Client: What surface does this nanobody cover? The target is a DUF3168 domain-containing protein from Hyphomicrobiales.

Target sequence: MRACSKSRPAKPYLVERHARKGGPIMTSAAAELQRAIHATLTGAEDVVRLLGGPHVHDMAPERARYPYVTIGRTSVYDWSTSDDAGTEHLVTLHAWSQARGKAECQAVLEAAGKALEGFSPDLEGHRVVGFFREFAEVNYDPEMQLQHGLMRFRALVEEQAETV

Starting nanobody: QVKLQESGGGLVQPGGSLRLSCASSVPGLPMEDVGWYRQAPGKQRELVAGIIERRTIVYADSVKGRFTISRDDAKNTVFLQMNSLTTEDTAVYYCNAVFNIDGVYLAYWGQGTQVTVSS

The predicted pose of the binder on its target:
Amino acid sequence: MRACSKSRPAKPYLVERHARKGGPIMTSAAAELQRAIHATLTGAEDVVRLLGGPHVHDMAPERARYPYVTIGRTSVYDWSTSDDAGTEHLVTLHAWSQARGKAECQAVLEAAGKALEGFSPDLEGHRVVGFFREFAEVNYDPEMQLQHGLMRFRALVEEQAETV
Amino acid sequence: QVKLQESGGGLVQPGGSLRLSCASSVPGLPMEDVGWYRQAPGKQRELVAGIIERRTIVYADSVKGRFTISRDDAKNTVFLQMNSLTTEDTAVYYCNAVFNIDGVYLAYWGQGTQVTVSS
């Protein structure tokens, strides 16, 4: 049977919870990871202060208050070789700012990165064994007329087959 | 099933250049993200260069100005041009690409290609 995981804008389909070589995997780990990241960011005083509220979303809001953060699409791959039970998740955060310069967006990314330092969430049936920032960049988006921050994390997740 | 194949590695002297290629086995399926990573012996794998969401280019600080990532959508291939190489660039280089398959974003790794910078 498949574990349910939801990532936007792509609908995650349910993936059977057996590690599979070379095939698509859907796991509940991606959904739990996204919820844990959201909870961490909205619980971080510096992040909430810089955003002027807990403006962390899983989809761009129709009527945005700036600045805000979205937890973007999550990419999942089967890291399994020789039946190691694990997945690797690429999670991208987006920050959006109306400021004329990059400083506000950079501060939001820095606060979010700091909030996620040592990130070790309690994921039911899953263990985060690595969580690393890969990059962070701020660029002006001329079509949106917004400063756009991108920050990507890589999460290494181990599947726990048994409950003790 | 998507497969990625790196090529273009080899032995080169310091100051030299190499061009790496990563070809996807799935014609007509765009790479939503693609990146070059490297891993030297005893070190963790690190991102070298990437094209994120088909357009945003990022570079590690250690390679800015020396390396250039590019893509040829017609050949479904991504490249890494590496100039002014030093011994610190010695590593296995891996391609990692993300595809939208049936509404799910899935990432795949290539097998890697060795780059050795030695006098």

Consultant: It covers mostly beta strands, where hydrophobic and charged side chains lie side by side. Every structure and binding outcome we discuss is computed rather than measured. Numbering is sequential along each chain, with no antibody scheme.

The binder's CDR1 uses D33 to form salt bridges with target R73 and R152. Its CDR2 rests on target F135 and L150, while CDR3 makes backbone hydrogen bonds with target V76. Framework residues extend the footprint.

Client: What does I52P/T56I do?

Consultant: This variant is predicted to bind much more weakly. In the parent sequence, the best design so far, binder I52 lies against target F135 and binder T56 against target L150. The variant has no reliable placement. Proline may distort the CDR2 backbone, but the swaps cannot be judged separately.

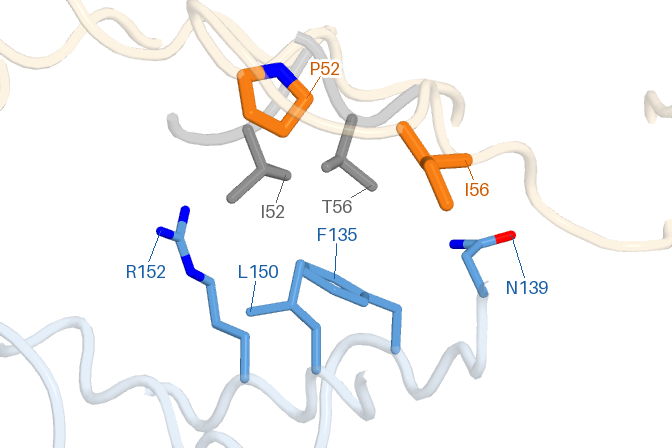
I52P/T56I is overlaid on the earlier pose near target F135, N139, L150 and R152, with old side chains gray, new ones orange and target residues blue. Dashes in these pictures mark polar contacts in a single prediction; the text follows the consensus of the predictions, so the two can differ.

Client: And I52W/Y105S?

Consultant: Computed binding goes down sharply. Binder W52 keeps target F135 and reaches R152, but S105 in CDR3 only grazes the stretch where tyrosine leaned on target R73 and S75 and bonded to the V76 backbone. The binder shifts, and its R55 loses a salt bridge to target D141. Crowding at 52, lost packing at 105, or both could be responsible.

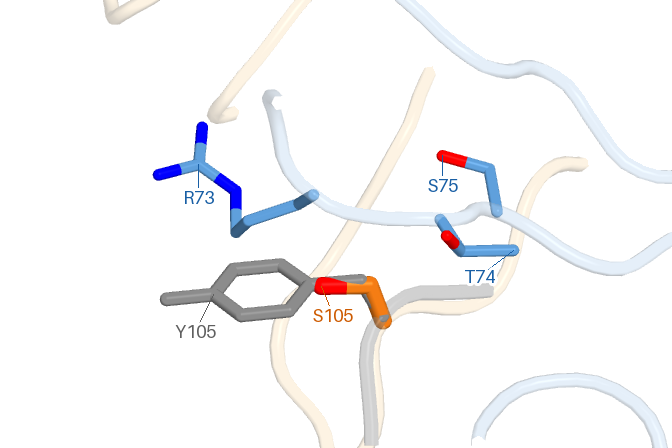
Y105S is shown by target R73, T74 and S75, with the old binder overlaid on the new pose.

Client: What about L106Q?

Consultant: It is predicted to be beneficial and enters the parent sequence. Both leucine and glutamine at this CDR3 position merely brush target V76. The pose moves, but the contacts do not explain the gain.

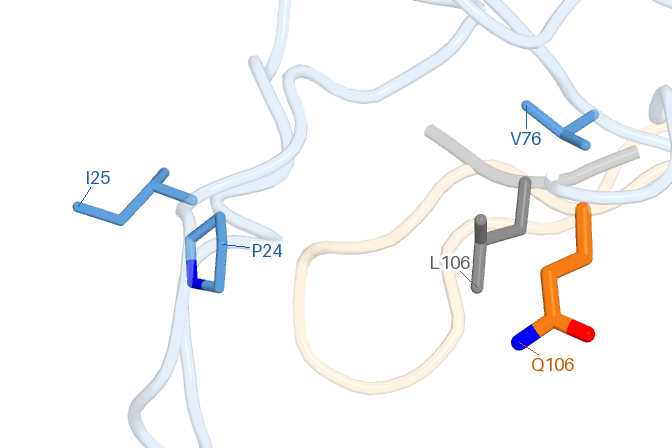
L106Q is shown with target P24, I25 and V76.

Client: How does E32D/G103N fare?

Consultant: It is predicted to be neutral and is not kept. In CDR1, D32 forms a salt bridge with target R73, which E32 hardly reached, and binder E53 also settles against that arginine. Position 103 in CDR3 has no lasting contact either way. An added charge pair need not bring a net gain, perhaps because it replaces favorable interactions with water.

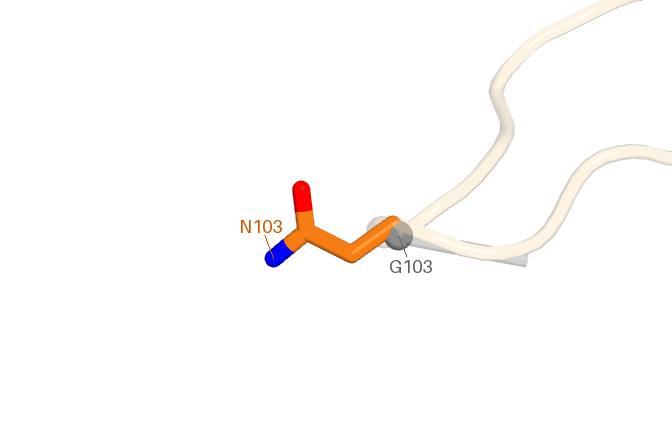
G103N is shown with the old binder overlaid on the new pose and no target residue close enough to draw.

Client: What happens with I52E?

Consultant: The calculation strongly disfavors it. In the parent sequence, binder I52 now touches target F135 and L150, whereas glutamate leaves no dependable pose. Burying a charge against these hydrophobic side chains is probably costly, even with target R152 nearby.

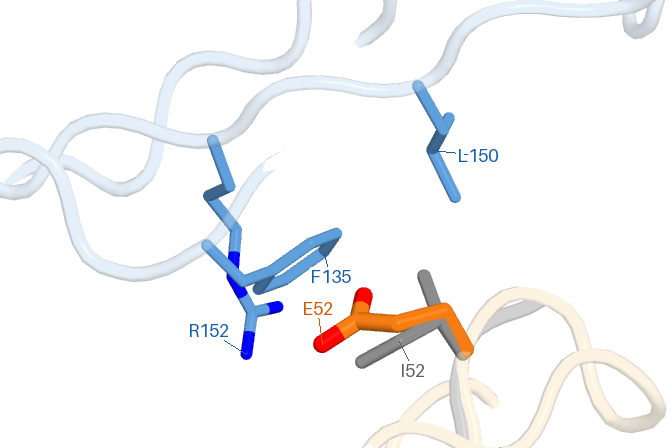
I52E is overlaid on the earlier pose beside target F135, L150 and R152.

Client: And R55S/G103S?

Consultant: Computed binding stays about level, so the parent sequence stands. Serine at 55 removes the CDR2 salt bridge to target D141, and binder position 103 still has no steady partner. That bridge appears dispensable here.

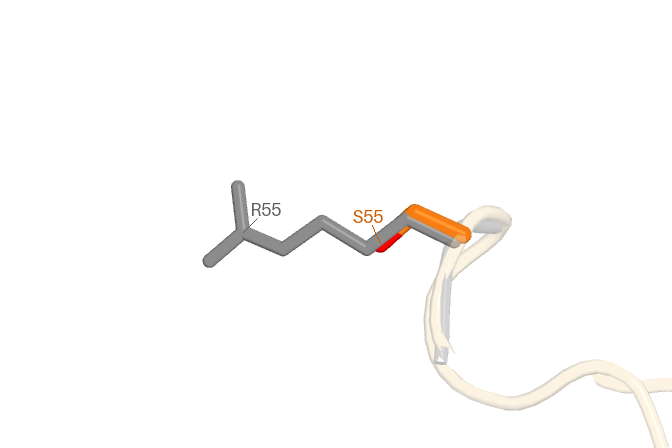
R55S is shown with the old binder overlaid on the new pose and no target residue within drawing range.

Client: What does V104E/A107M do?

Consultant: This variant is predicted to bind more tightly, and both CDR3 swaps carry forward. Binder A107 offered only a backbone hydrogen bond to target V76. Methionine keeps it and nestles against target V76, Y77, E88, H89 and L90 as the pose adjusts. Its long, flexible side chain plausibly fills space that alanine leaves empty. Binder position 104 makes no regular contact before or after, though a contribution from it cannot be excluded.

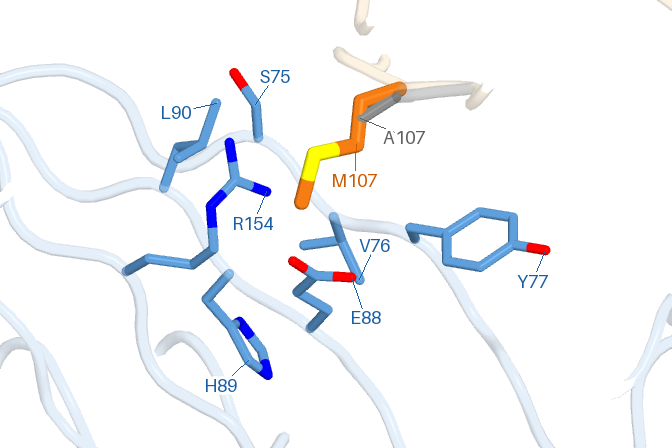
A107M is shown among target S75, V76, Y77, E88, H89 and L90, with the old binder overlaid on the new pose.

Client: How about T56F/Q106L?

Consultant: Computed binding goes up, making this the parent sequence. Binder T56 touched only target L150, while phenylalanine also reaches H94 and H148. A broad ring seems suited to this patch of histidines and leucine. Binder position 106 returns to its original leucine and still only skims target V76. The contacts point toward F56, but this variant does not isolate it.

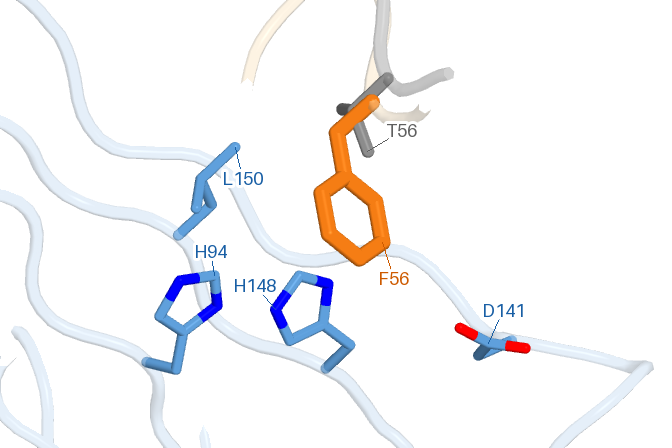
T56F is shown with target H94, D141, H148 and L150.

Client: And F56Y?

Consultant: The calculation has no clear preference, so phenylalanine stays. Tyrosine covers the same target H94, H148 and L150, suggesting that its hydroxyl adds little. Elsewhere, binder I52 gains contact with target R152, and binder R55 loses a salt bridge to target E143.

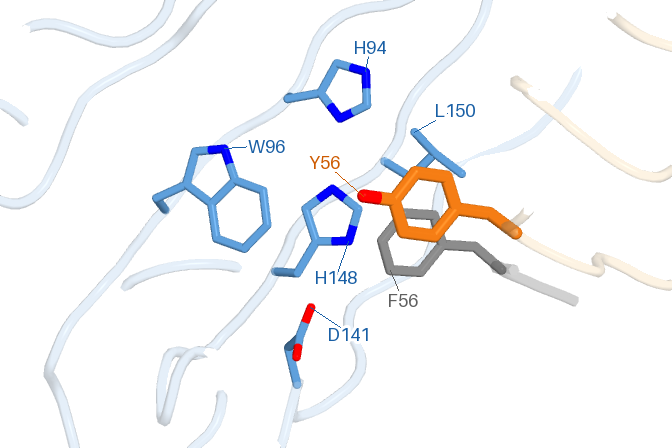
F56Y is shown with target H94, W96, D141, H148 and L150.

Client: What comes of I52F/I101D?

Consultant: It is predicted to be deleterious. Binder F52 lies against target R152 and gives up isoleucine's contacts with F135 and L150. Position 101 in CDR3 has no consistent contact in either form. The ring may fit poorly where a branched side chain sat, although aspartate could also affect the CDR3 loop.

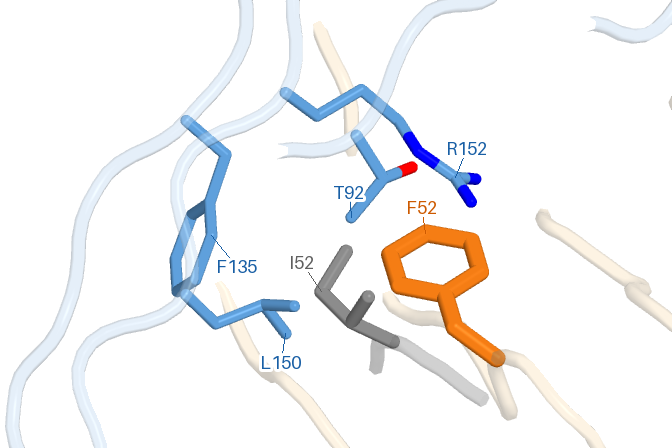
I52F is shown with target T92, F135, L150 and R152.

Client: What about F56I?

Consultant: This variant is predicted to bind more weakly. Isoleucine retains target L150 but loses H94 and H148. The bridge from binder R55 to target E143 also goes, as it did without penalty in F56Y. The ring's reach therefore seems to matter, beyond simply being hydrophobic.

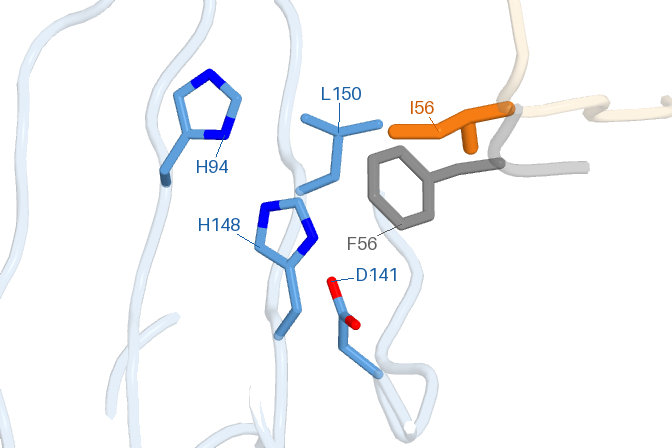
F56I is shown with target H94, D141, H148 and L150.

Client: And Y105W?

Consultant: It is predicted to be neutral, and tyrosine remains. Binder W105 preserves the backbone bond to target V76 and adds packing against R73 and S75. Tyrosine made those same contacts in the starting design, so either ring may serve.

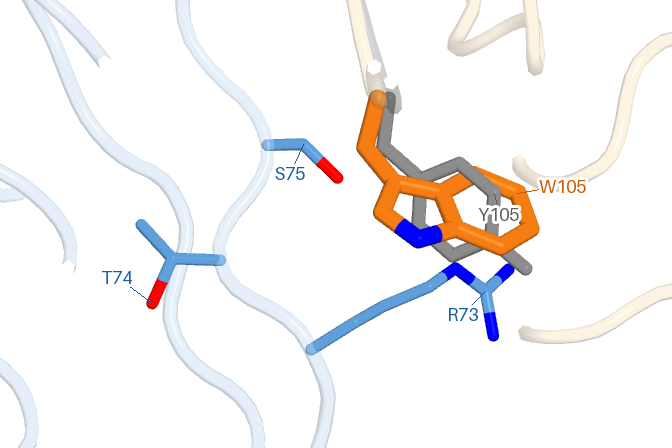
Y105W is shown by target R73, T74 and S75, with the old binder overlaid on the new pose.

Client: How does D33R fare?

Consultant: Computed binding goes down steeply. Binder D33 pairs with target R152 in the parent sequence, and with arginine no credible pose emerges. The likely cause is a bulky positive side chain facing a target patch that already holds R73, R152 and R154.

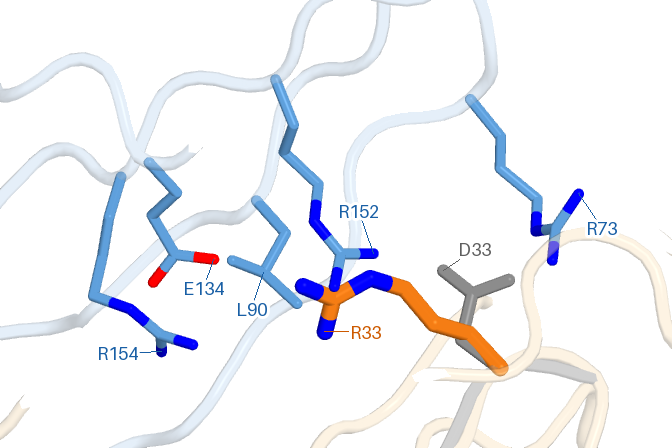
D33R is overlaid on the earlier pose near target R73, L90, E134, R152 and R154.

Client: What does E32G/V98A do?

Consultant: It is favored by the calculation, and both swaps are kept. Binder position 32 has no stable contact before or after, and A98 in CDR3 only grazes target S75, where valine rested. As the pose shifts, binder N100 gains a hydrogen bond to target R73, and binder I52 trades target L150 for R152. Binder Y37 and N96 lose hydrogen bonds to target R154. Smaller side chains may let the loops settle differently, but these mixed changes offer no clear explanation.

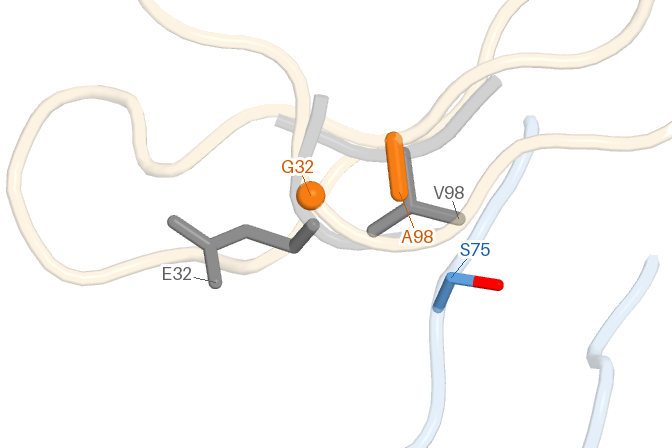
E32G/V98A is shown with target S75, with the old binder overlaid on the new pose.

Client: And D33Q/Y105K?

Consultant: This variant is predicted to bind far more weakly. The binder adopts a different pose. Its Q33 lacks the salt bridge to target R152, instead bonding to the F131 backbone and touching F132. Its K105 meets target G118, abandoning tyrosine's contacts with R73, S75 and V76. Removing an acid and adding a base probably both suit this arginine-rich surface poorly, but their effects are not separated.

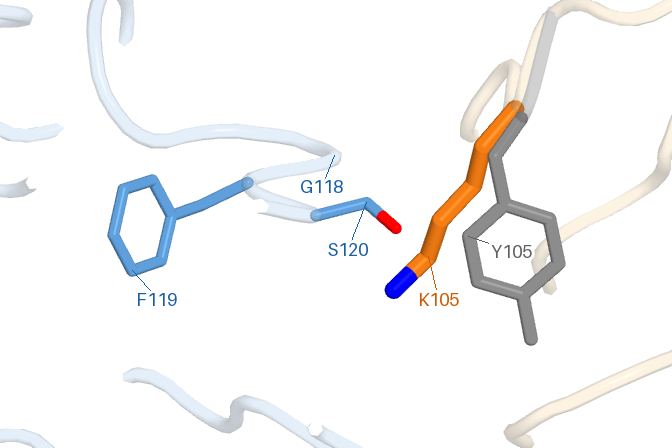
Y105K is shown by target G118, F119 and S120, with the old binder overlaid on the new pose.

Client: Which design comes out best overall?

Consultant: The one carrying E32G/T56F/V98A/V104E/A107M. It is predicted to bind much more tightly than the starting nanobody, with a confidently modelled interface.

Final sequence: QVKLQESGGGLVQPGGSLRLSCASSVPGLPMGDVGWYRQAPGKQRELVAGIIERRFIVYADSVKGRFTISRDDAKNTVFLQMNSLTTEDTAVYYCNAAFNIDGEYLMYWGQGTQVTVSS

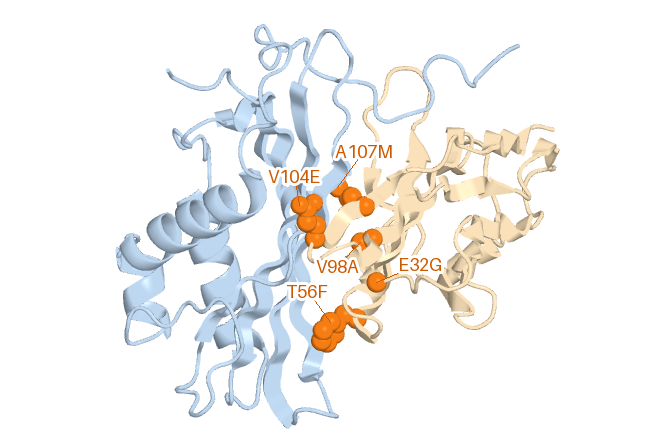
The final complex shows the target in pale blue and the binder in pale orange, with side chains that differ from the start as orange spheres.

Client: So what does this target want from a binder?

Consultant: The predictions favor an acid at binder position 33 facing target R152, and a branched hydrophobic residue at 52 against target F135. At binder position 56 they favor an aromatic ring, which in the final design spans target H94, W96, H148 and L150.

In CDR3, they favor backbone pairing with target V76, supported by an aromatic residue at 105 and probably a long hydrophobic one at 107 reaching target Y77 and L90. Binder framework residues Y37, L47 and W109 also cover target E134, F135 and Y77 respectively, though no swap tests them.

The calculations disfavor positive charge at binder position 33, glutamate at 52, and trading the ring at 56 for isoleucine. Paired swaps also suggest avoiding proline or large rings at 52, glutamine at 33, and serine or lysine at 105.